Biochemist: The target is a cold shock domain-containing protein from Actinomycetota, possibly just one domain of it: MGPIGLGVVVGFDEHAGYGTLRDDAGHEIFFHCTAIVDGSRTIETGTRVAFNITPGRRGDDEAGAVTALG

The starting nanobody, numbered sequentially, is: QVQLVESGGGLAQAGGSLRLSCAASGRTSSILVMAWFRQPPGKEREFVAAGELSGDKTYYADSVKGRFTISRDNAKNTVYLQMNSLKPEDTAVYYCAAIVEDENRRYLVFSYWGQGTQVTVSS

The two are predicted to dock like this:
Amino acid sequence: MGPIGLGVVVGFDEHAGYGTLRDDAGHEIFFHCTAIVDGSRTIETGTRVAFNITPGRRGDDEAGAVTALG
Amino acid sequence: QVQLVESGGGLAQAGGSLRLSCAASGRTSSILVMAWFRQPPGKEREFVAAGELSGDKTYYADSVKGRFTISRDNAKNTVYLQMNSLKPEDTAVYYCAAIVEDENRRYLVFSYWGQGTQVTVSS
């Protein structure tokens, strides 16, 4: 189970099914639309999120369990 | 180093209330965010509420919005979760967690966690 961070969605490509969030220290991290926990596979830029840091396919970090905060 | 200790869990009836506390000790001036997570039986840990210690911004999971309130007492280095209108679905172990300033980490993460406190809501 990877560490949990907070960030903001800074980009999302609905056609490709992936996006980027930025944590509060300014680090950007990639996520697949399937990581969005509500199952919608879409998320608005500017959404505050919680996420897990997980290894990606190539071992790069990516965000899992992307959860919109209100 | 930061230590977090939760208290206030227990048994409540549906519609009732509980107040959880999380006391922080150690290098508390480095804390940036304090938050509550919960782990329902047989489910993964999920976000409940968070408070940023600068700017006083708060955030809530949709499932608790309007029923739970996060607050803090800076003099006591304590964060509270006021839980009103409790439902059986709120049954979980509740964890306090903190993000601290750490120049050596690639990401800001919840690196300090309490032991958890059980909340059980009966119908």

Structural biologist: All structures and binding effects here are a prediction model's estimates, not measurements.

Biochemist: Would you expect Y59D/F110P to loosen this binder's hold on the target?

Structural biologist: Yes, the predicted hold is far looser, with no reliable pose. The binder's Tyr59, in CDR2, lies against target Arg48 and Leu69. Its Phe110, in CDR3, covers target Ile4 and Leu6 and makes a backbone hydrogen bond with Ile4. Both rings go, and proline lacks a backbone NH, so either edit could be responsible.

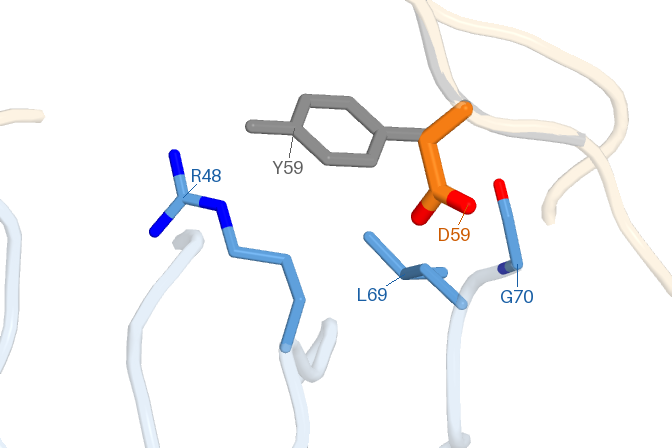
Y59D overlaid on the earlier pose, with the old side chain gray, the new one orange, and target Arg48, Leu69 and Gly70 blue. These views use one predicted model apiece and draw its polar contacts as dashes; some don't hold up in repeat predictions, and the text doesn't count them.

Biochemist: Is binding worse or better with Y59S/Y107L?

Structural biologist: Worse, by prediction, and the placement is uncertain. The binder's Tyr107, in CDR3, contacts target His27, Ile29, Ile53 and Asp61, hydrogen bonding to the last. Leucine cannot make that side-chain bond, but I can't separate its effect from the serine's.

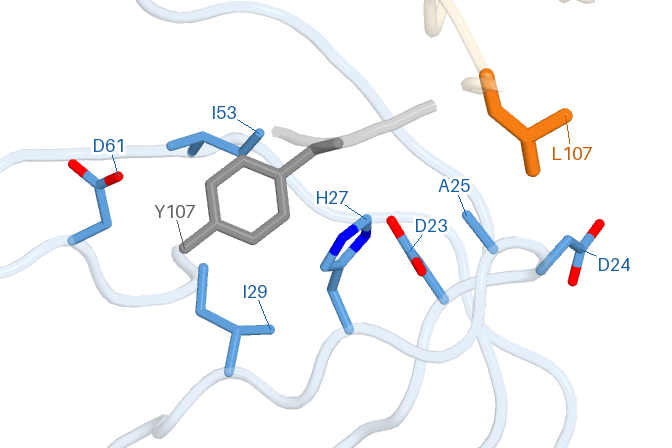
Y107L overlaid on the earlier pose, near target His27, Ile29, Ile53 and Asp61.

Biochemist: Would Y59W/Y107E hurt how this binder sticks?

Structural biologist: Yes, it's predicted to hurt badly, leaving no dependable pose. Glutamate would put a negative charge beside target Asp61 and two isoleucines, plausibly a poor match, while tryptophan needs more room than tyrosine.

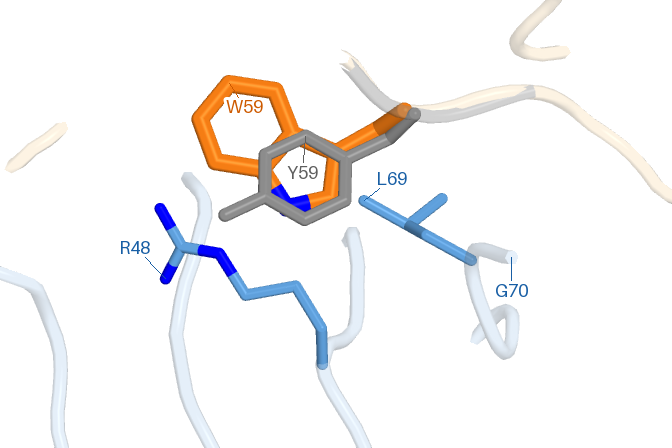
Y59W overlaid on the earlier pose, beside target Arg48, Leu69 and Gly70.

Biochemist: Should Y59F/F110Y loosen the hold?

Structural biologist: Yes, greatly, in the model, which cannot settle on a pose. One ring loses a hydroxyl and the other gains one. Target Ile4 and Leu6 may disfavor a polar group at binder position 110, but the contacts don't explain so large a drop.

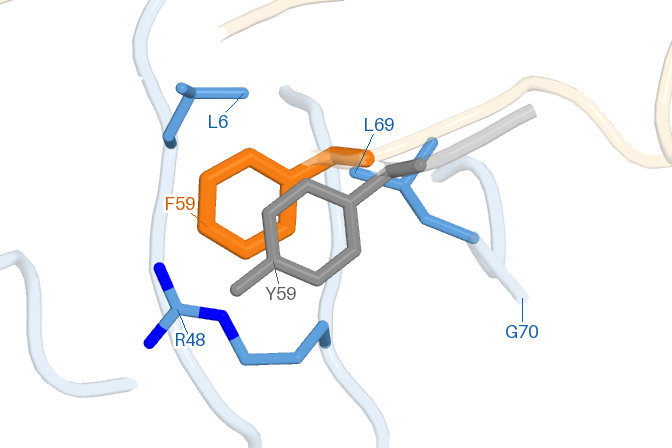
Y59F with target Leu6, Arg48, Leu69 and Gly70.

Biochemist: Is binding worse or better with L32F/E52D/I99E/R106K?

Structural biologist: Better, as predicted. In CDR3, Glu99 trades isoleucine's nonpolar contact with target Leu6 for a hydrogen bond to that residue's backbone, despite sitting near negative Asp24. In CDR2, shortening Glu52 gives up a salt bridge with target Arg48 but ends its own close approach to Asp24.

The binder's Phe32, in CDR1, now grazes target Ala25. Lys106 keeps the backbone hydrogen bond to target His27, and binder Arg105 adds another, while Tyr107 loses touch with that histidine. No single edit can take the credit, and all four carry forward in the best design so far.

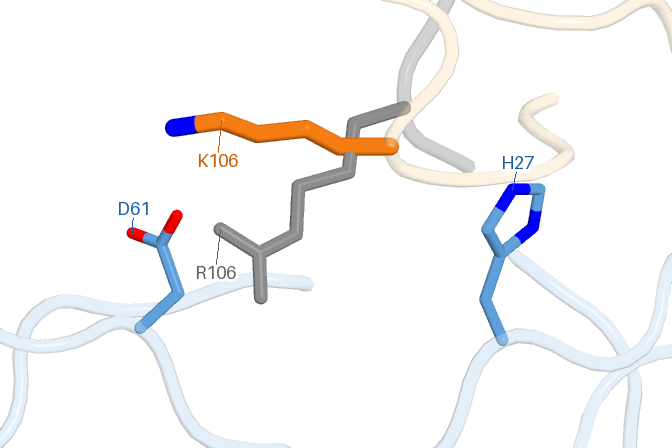
R106K with target His27 and Asp61.

Biochemist: Would E101D/Y107F/V109R/F110K hurt that design's binding?

Structural biologist: Yes, the predicted harm is large, with no trustworthy pose. The binder's Val109 rests on target Pro3, and Phe110 on Ile4 and Leu6, so two positive charges land on a nonpolar patch. That is a plausible cause, although Tyr107 also loses the hydroxyl that bonds to target Asp61, and Glu101, beside target His27, gets shorter.

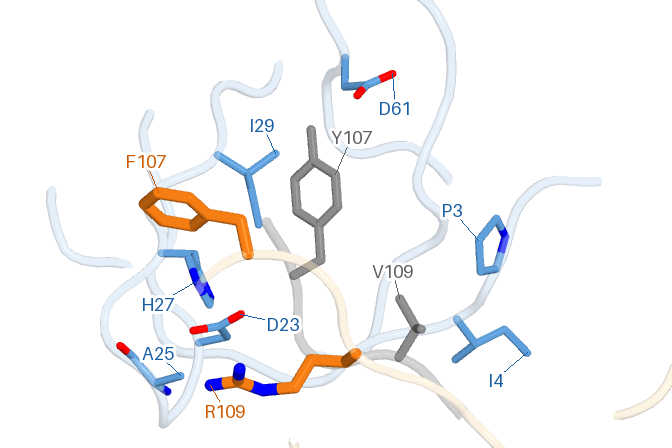
V109R and Y107F overlaid on the earlier pose, near target Pro3, Ile4, Ile29 and Asp61.

Biochemist: Would you expect A50Q/E99D/Y107L/V109Y to loosen the hold?

Structural biologist: Yes, the computed hold is much weaker and the pose unresolved. The binder's Ala50 only brushes target Leu6, and Val109 sits against Pro3, so larger residues might crowd both spots. Aspartate may also be too short for Glu99's hydrogen bond, and leucine cannot make Tyr107's.

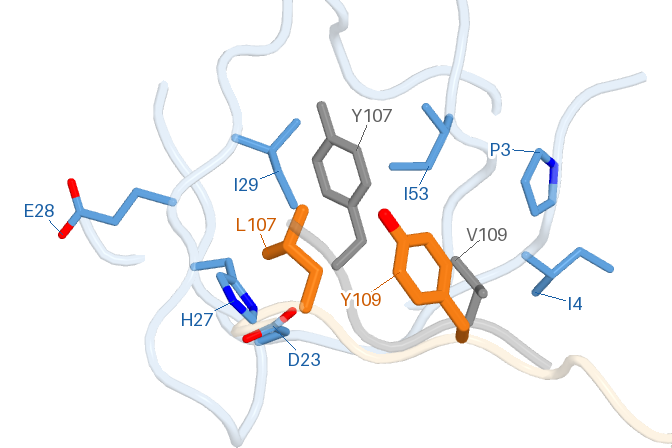
Y107L and V109Y overlaid on the earlier pose, near target Pro3, Ile4, Ile29 and Ile53.

Biochemist: Is binding worse or better with E99K/Y107I?

Structural biologist: Far worse in the prediction, with no convincing placement. Lysine might seem suited to nearby target Asp24, but it cannot accept a hydrogen bond from the Leu6 backbone as glutamate can. Isoleucine also forfeits the bond to target Asp61.

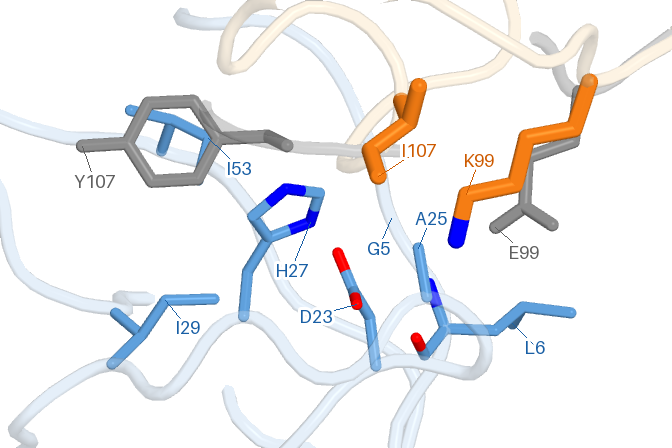
Y107I and E99K overlaid on the earlier pose, near target Leu6, Ile29 and Ile53.

Biochemist: Would E99V/K106Q hurt how it sticks?

Structural biologist: Yes, it should hurt a lot, and the model finds no firm pose. Valine cannot replace Glu99's hydrogen bond, though the starting design docks with isoleucine there. Glutamine could in principle keep Lys106's backbone bond to target His27, so the contacts give only a partial explanation.

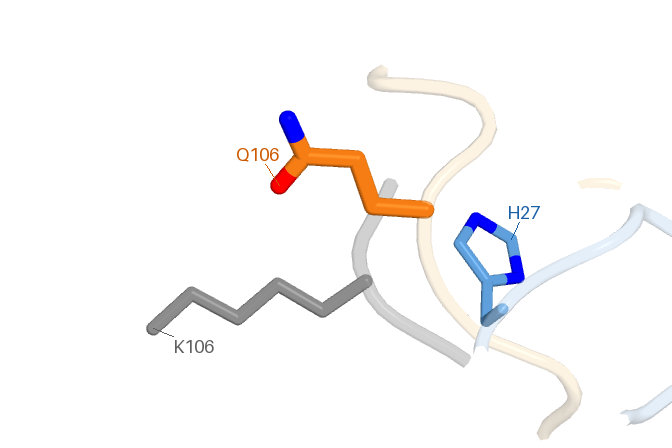
K106Q overlaid on the earlier pose, beside target His27.

Biochemist: Should F32L/K57S/E99R/L108K loosen the hold?

Structural biologist: Yes, sharply by prediction, and the docking becomes unreliable. The binder's Leu108 lies along target Asp23, Asp24 and Ala25, with a backbone hydrogen bond to Asp23. Adding positive charges near this acidic stretch doesn't pay off here, perhaps because long side chains fit poorly or Glu99's bond is gone. Binder Phe32 and Lys57 have only glancing contacts to lose, with target Ala25 and Asp24 respectively.

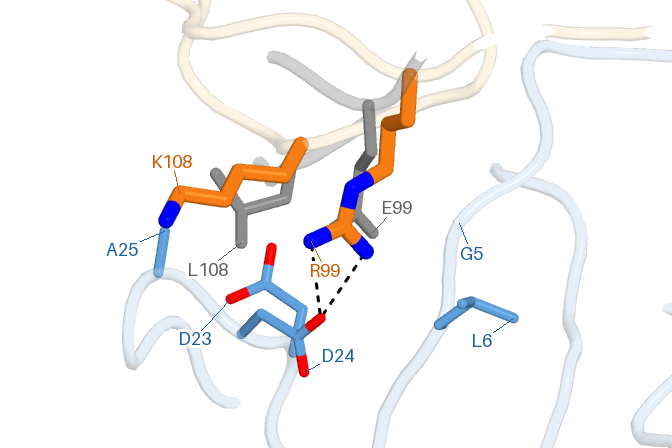
L108K and E99R with target Leu6, Asp23, Asp24 and Ala25.

Biochemist: Is binding worse or better with F32Y/Y59W/Y107H/F110V?

Structural biologist: Much worse, the model suggests, without a credible pose. Valine offers less surface than Phe110 to target Ile4 and Leu6, and histidine may not reach Asp61 as Tyr107 does. With binder positions 32 and 59 also growing, the cause stays open.

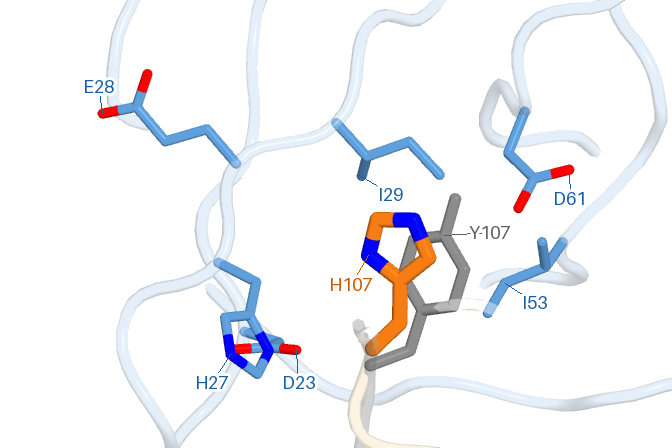
Y107H with target His27, Ile29, Ile53 and Asp61.

Biochemist: Would E99T/Y107R hurt how it sticks?

Structural biologist: Yes, a steep loss is predicted, with no settled pose. Arginine could pair with target Asp61, but would bring its charge close to Ile29 and Ile53. Threonine probably falls short of the Leu6 backbone that Glu99 reaches.

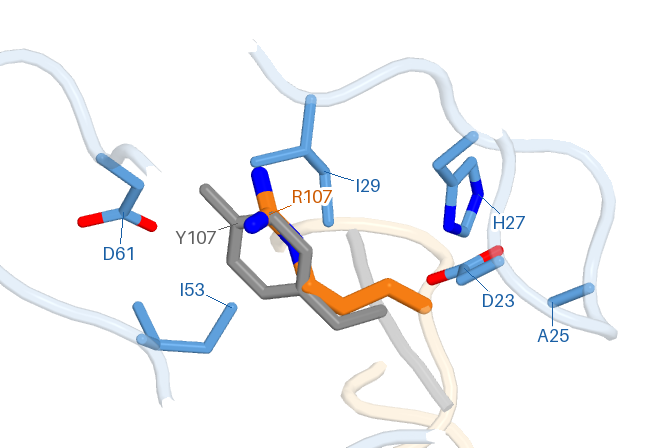
Y107R with target Asp23, Ile29, Ile53 and Asp61.

Biochemist: Would you expect Y107R/F110S to loosen the hold?

Structural biologist: Yes, the modelled hold is far weaker and the placement again doubtful. The binder keeps Glu99 this time, but serine removes the ring covering target Ile4 and Leu6. Arginine's own effect therefore remains unknown.

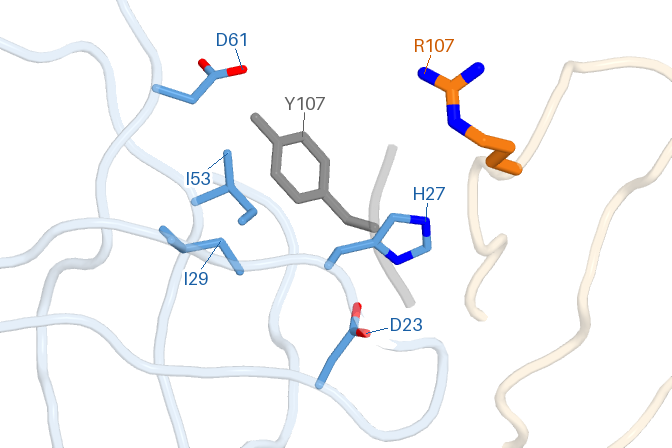
Y107R overlaid on the earlier pose, near target His27, Ile29, Ile53 and Asp61.

Biochemist: Is binding worse or better with Y107A/L108A?

Structural biologist: Better, according to the prediction. Ala107 gives up the hydrogen bond to target Asp61 and only skims Asp23, His27, Ile29 and Ile53, so the tyrosine is dispensable here. Ala108 keeps leucine's contacts with target Asp23, Asp24 and Ala25, including the backbone bond.

Elsewhere, binder Phe32 and Glu99 now rest against target Asp24, and Val33 against Leu6, while Arg105 loses its bond to His27. My inference is that a slimmer CDR3 lets neighboring residues settle closer. Both alanines join the best design so far.

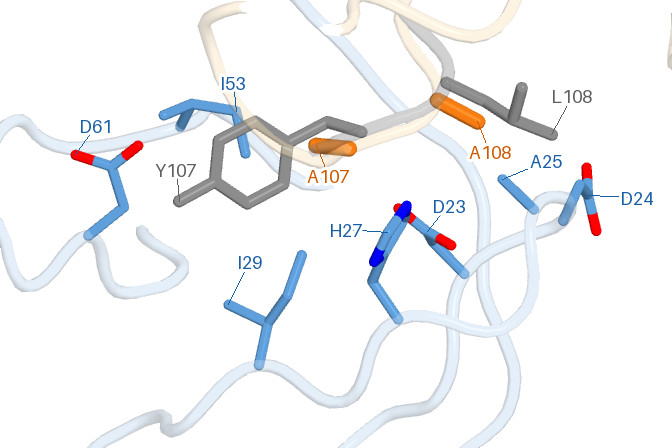
L108A and Y107A with target Asp23, Asp24, Ala25, Ile29 and Asp61.

Biochemist: Would F32L/Y59S hurt that design's binding?

Structural biologist: No, it should help, actually. Restored Leu32 touches target Asp24 and Ala25 just as phenylalanine does. Ser59 keeps the contact with target Leu69 but loses Arg48, and binder Val33 leaves Leu6. These contacts don't explain the gain, though they suggest neither position needs a ring. This becomes the best design so far.

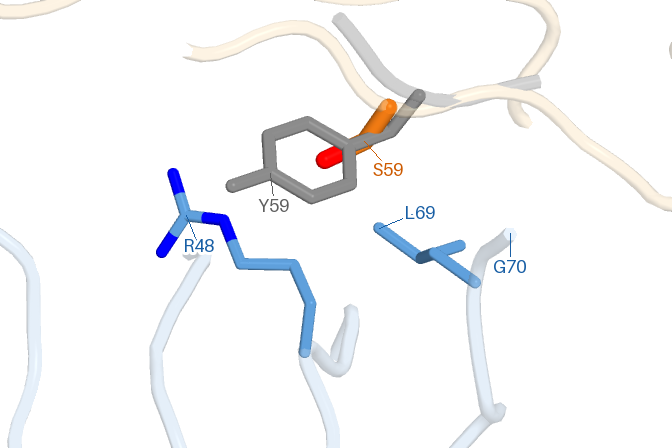
Y59S with target Arg48, Leu69 and Gly70.

Biochemist: Should E101D/A107F loosen the hold?

Structural biologist: No, the predicted hold is about unchanged. Asp101 still touches target Ala25 but lacks glutamate's hydrogen bond to His27, and binder Arg105 leaves target Pro3. Meanwhile, Phe107 sits against target Ile29, Ile53 and Asp61. Gains and losses may cancel, and neither edit is kept.

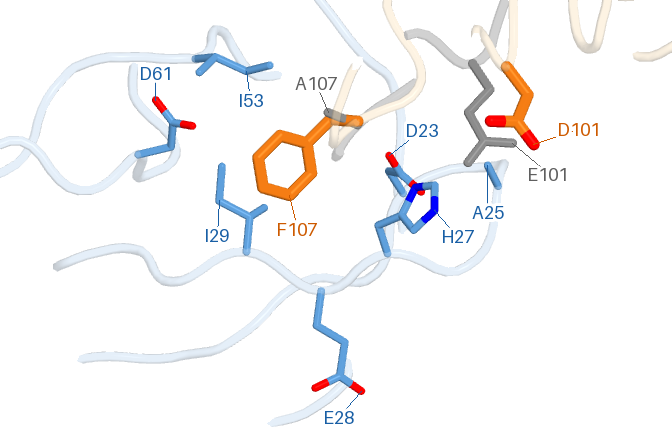
A107F and E101D with target Ala25, His27, Ile29, Ile53 and Asp61.

Biochemist: Is binding worse or better with L32F/A107F?

Structural biologist: Far worse, as computed, and the binder docks differently. Its Phe32 meets target Met1, Ile4, Ala50, Phe51 and Asn52 instead of Asp24 and Ala25, while Phe107 meets target Val37 and Ala65. Each ring fits the usual pose in another design, so the combination may be the trouble.

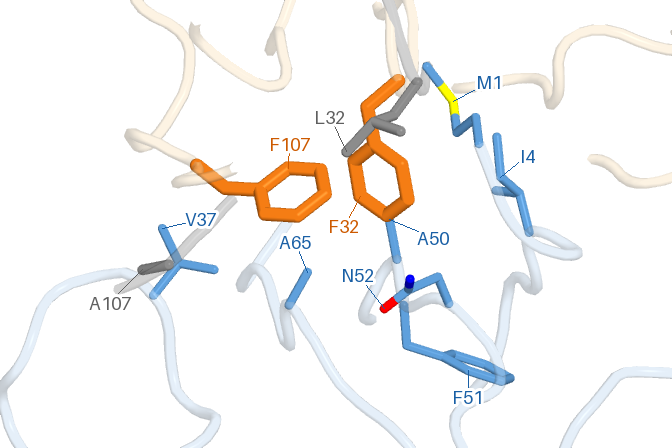
L32F and A107F, with the earlier binder overlaid on this design's pose, near target Ile4, Val37, Phe51 and Ala65.

Biochemist: Would S59Y/E101D hurt how it sticks?

Structural biologist: Yes, it's predicted to hurt considerably. Tyr59 regains target Arg48, but Asp101 holds neither Ala25 nor His27. The binder's Leu32 also loses target Asp24 and Ala25, and Glu99 loses its bond to Leu6. Shortening Glu101 may weaken an anchor for these loops, but that edit is tolerated alongside Phe107, so context seems to matter.

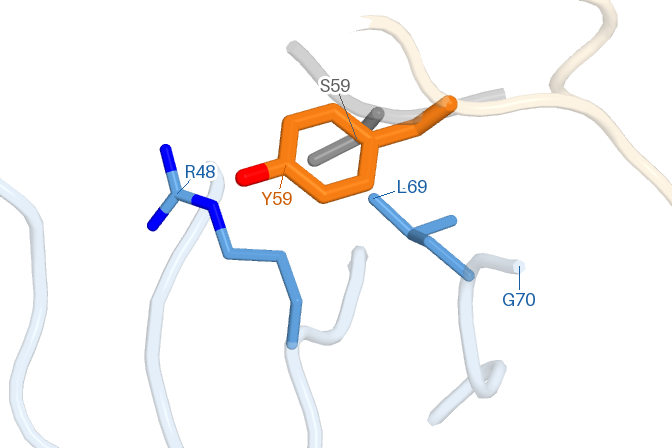
S59Y with target Arg48, Leu69 and Gly70.

Biochemist: Would you expect L32G/A107N to loosen the hold?

Structural biologist: Yes, the expected hold is far looser, and no reliable pose emerges. Glycine removes the side chain lying against target Asp24 and Ala25 and may make CDR1 floppier. Asparagine puts a polar amide near target Ile29 and Ile53. Either could contribute.

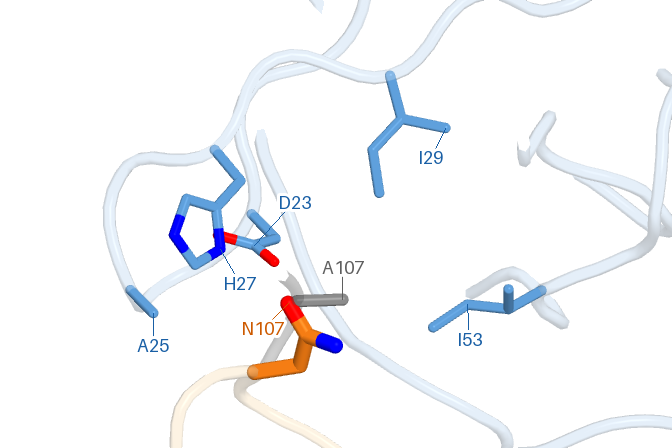
A107N overlaid on the earlier pose, near target Asp23, His27, Ile29 and Ile53.

Biochemist: Which design comes out best overall?

Structural biologist: The one reached with F32L/Y59S, which differs from the start by E52D/Y59S/I99E/R106K/Y107A/L108A. Its predicted binding is far better than the starting design's, and its interface is modelled with confidence. The sequence is: QVQLVESGGGLAQAGGSLRLSCAASGRTSSILVMAWFRQPPGKEREFVAAGDLSGDKTSYADSVKGRFTISRDNAKNTVYLQMNSLKPEDTAVYYCAAEVEDENRKAAVFSYWGQGTQVTVSS

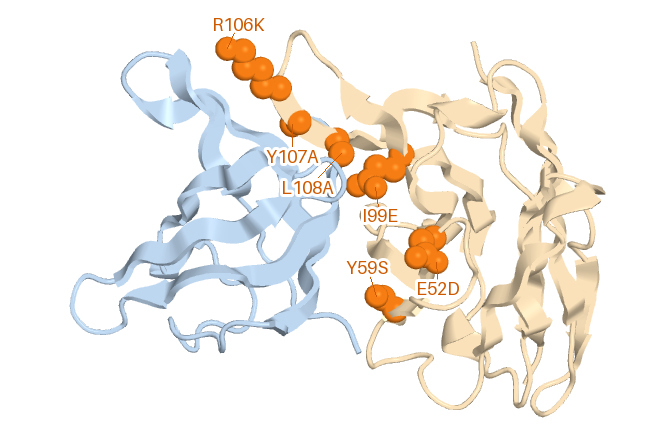
The whole final complex, with the target pale blue, the binder pale orange, and side chains that differ from the start as orange spheres.

Biochemist: What does this target want from a binder?

Structural biologist: The predictions favor nonpolar cover for target Pro3, Ile4 and Leu6, supplied by binder Val109 and Phe110 with framework Phe37, Phe47 and Trp113. They also favor backbone hydrogen bonds, from binder Phe110 to target Ile4, Ala108 to Asp23, Lys106 to His27, and Tyr60 to Gly70.

Glutamates suit binder positions 99 and 101, where they reach the target's Leu6 backbone and His27. Leucine suits position 32, against target Asp24 and Ala25. Small residues are enough at 59, 107 and 108, although phenylalanine at 107 can be tolerated.

The predictions discourage replacing Phe110 or Glu99, placing charges at 107 through 110, and pairing Phe32 with Phe107. Because edits always come in groups, these warnings describe combinations that fare poorly and cannot fix the blame on any one residue.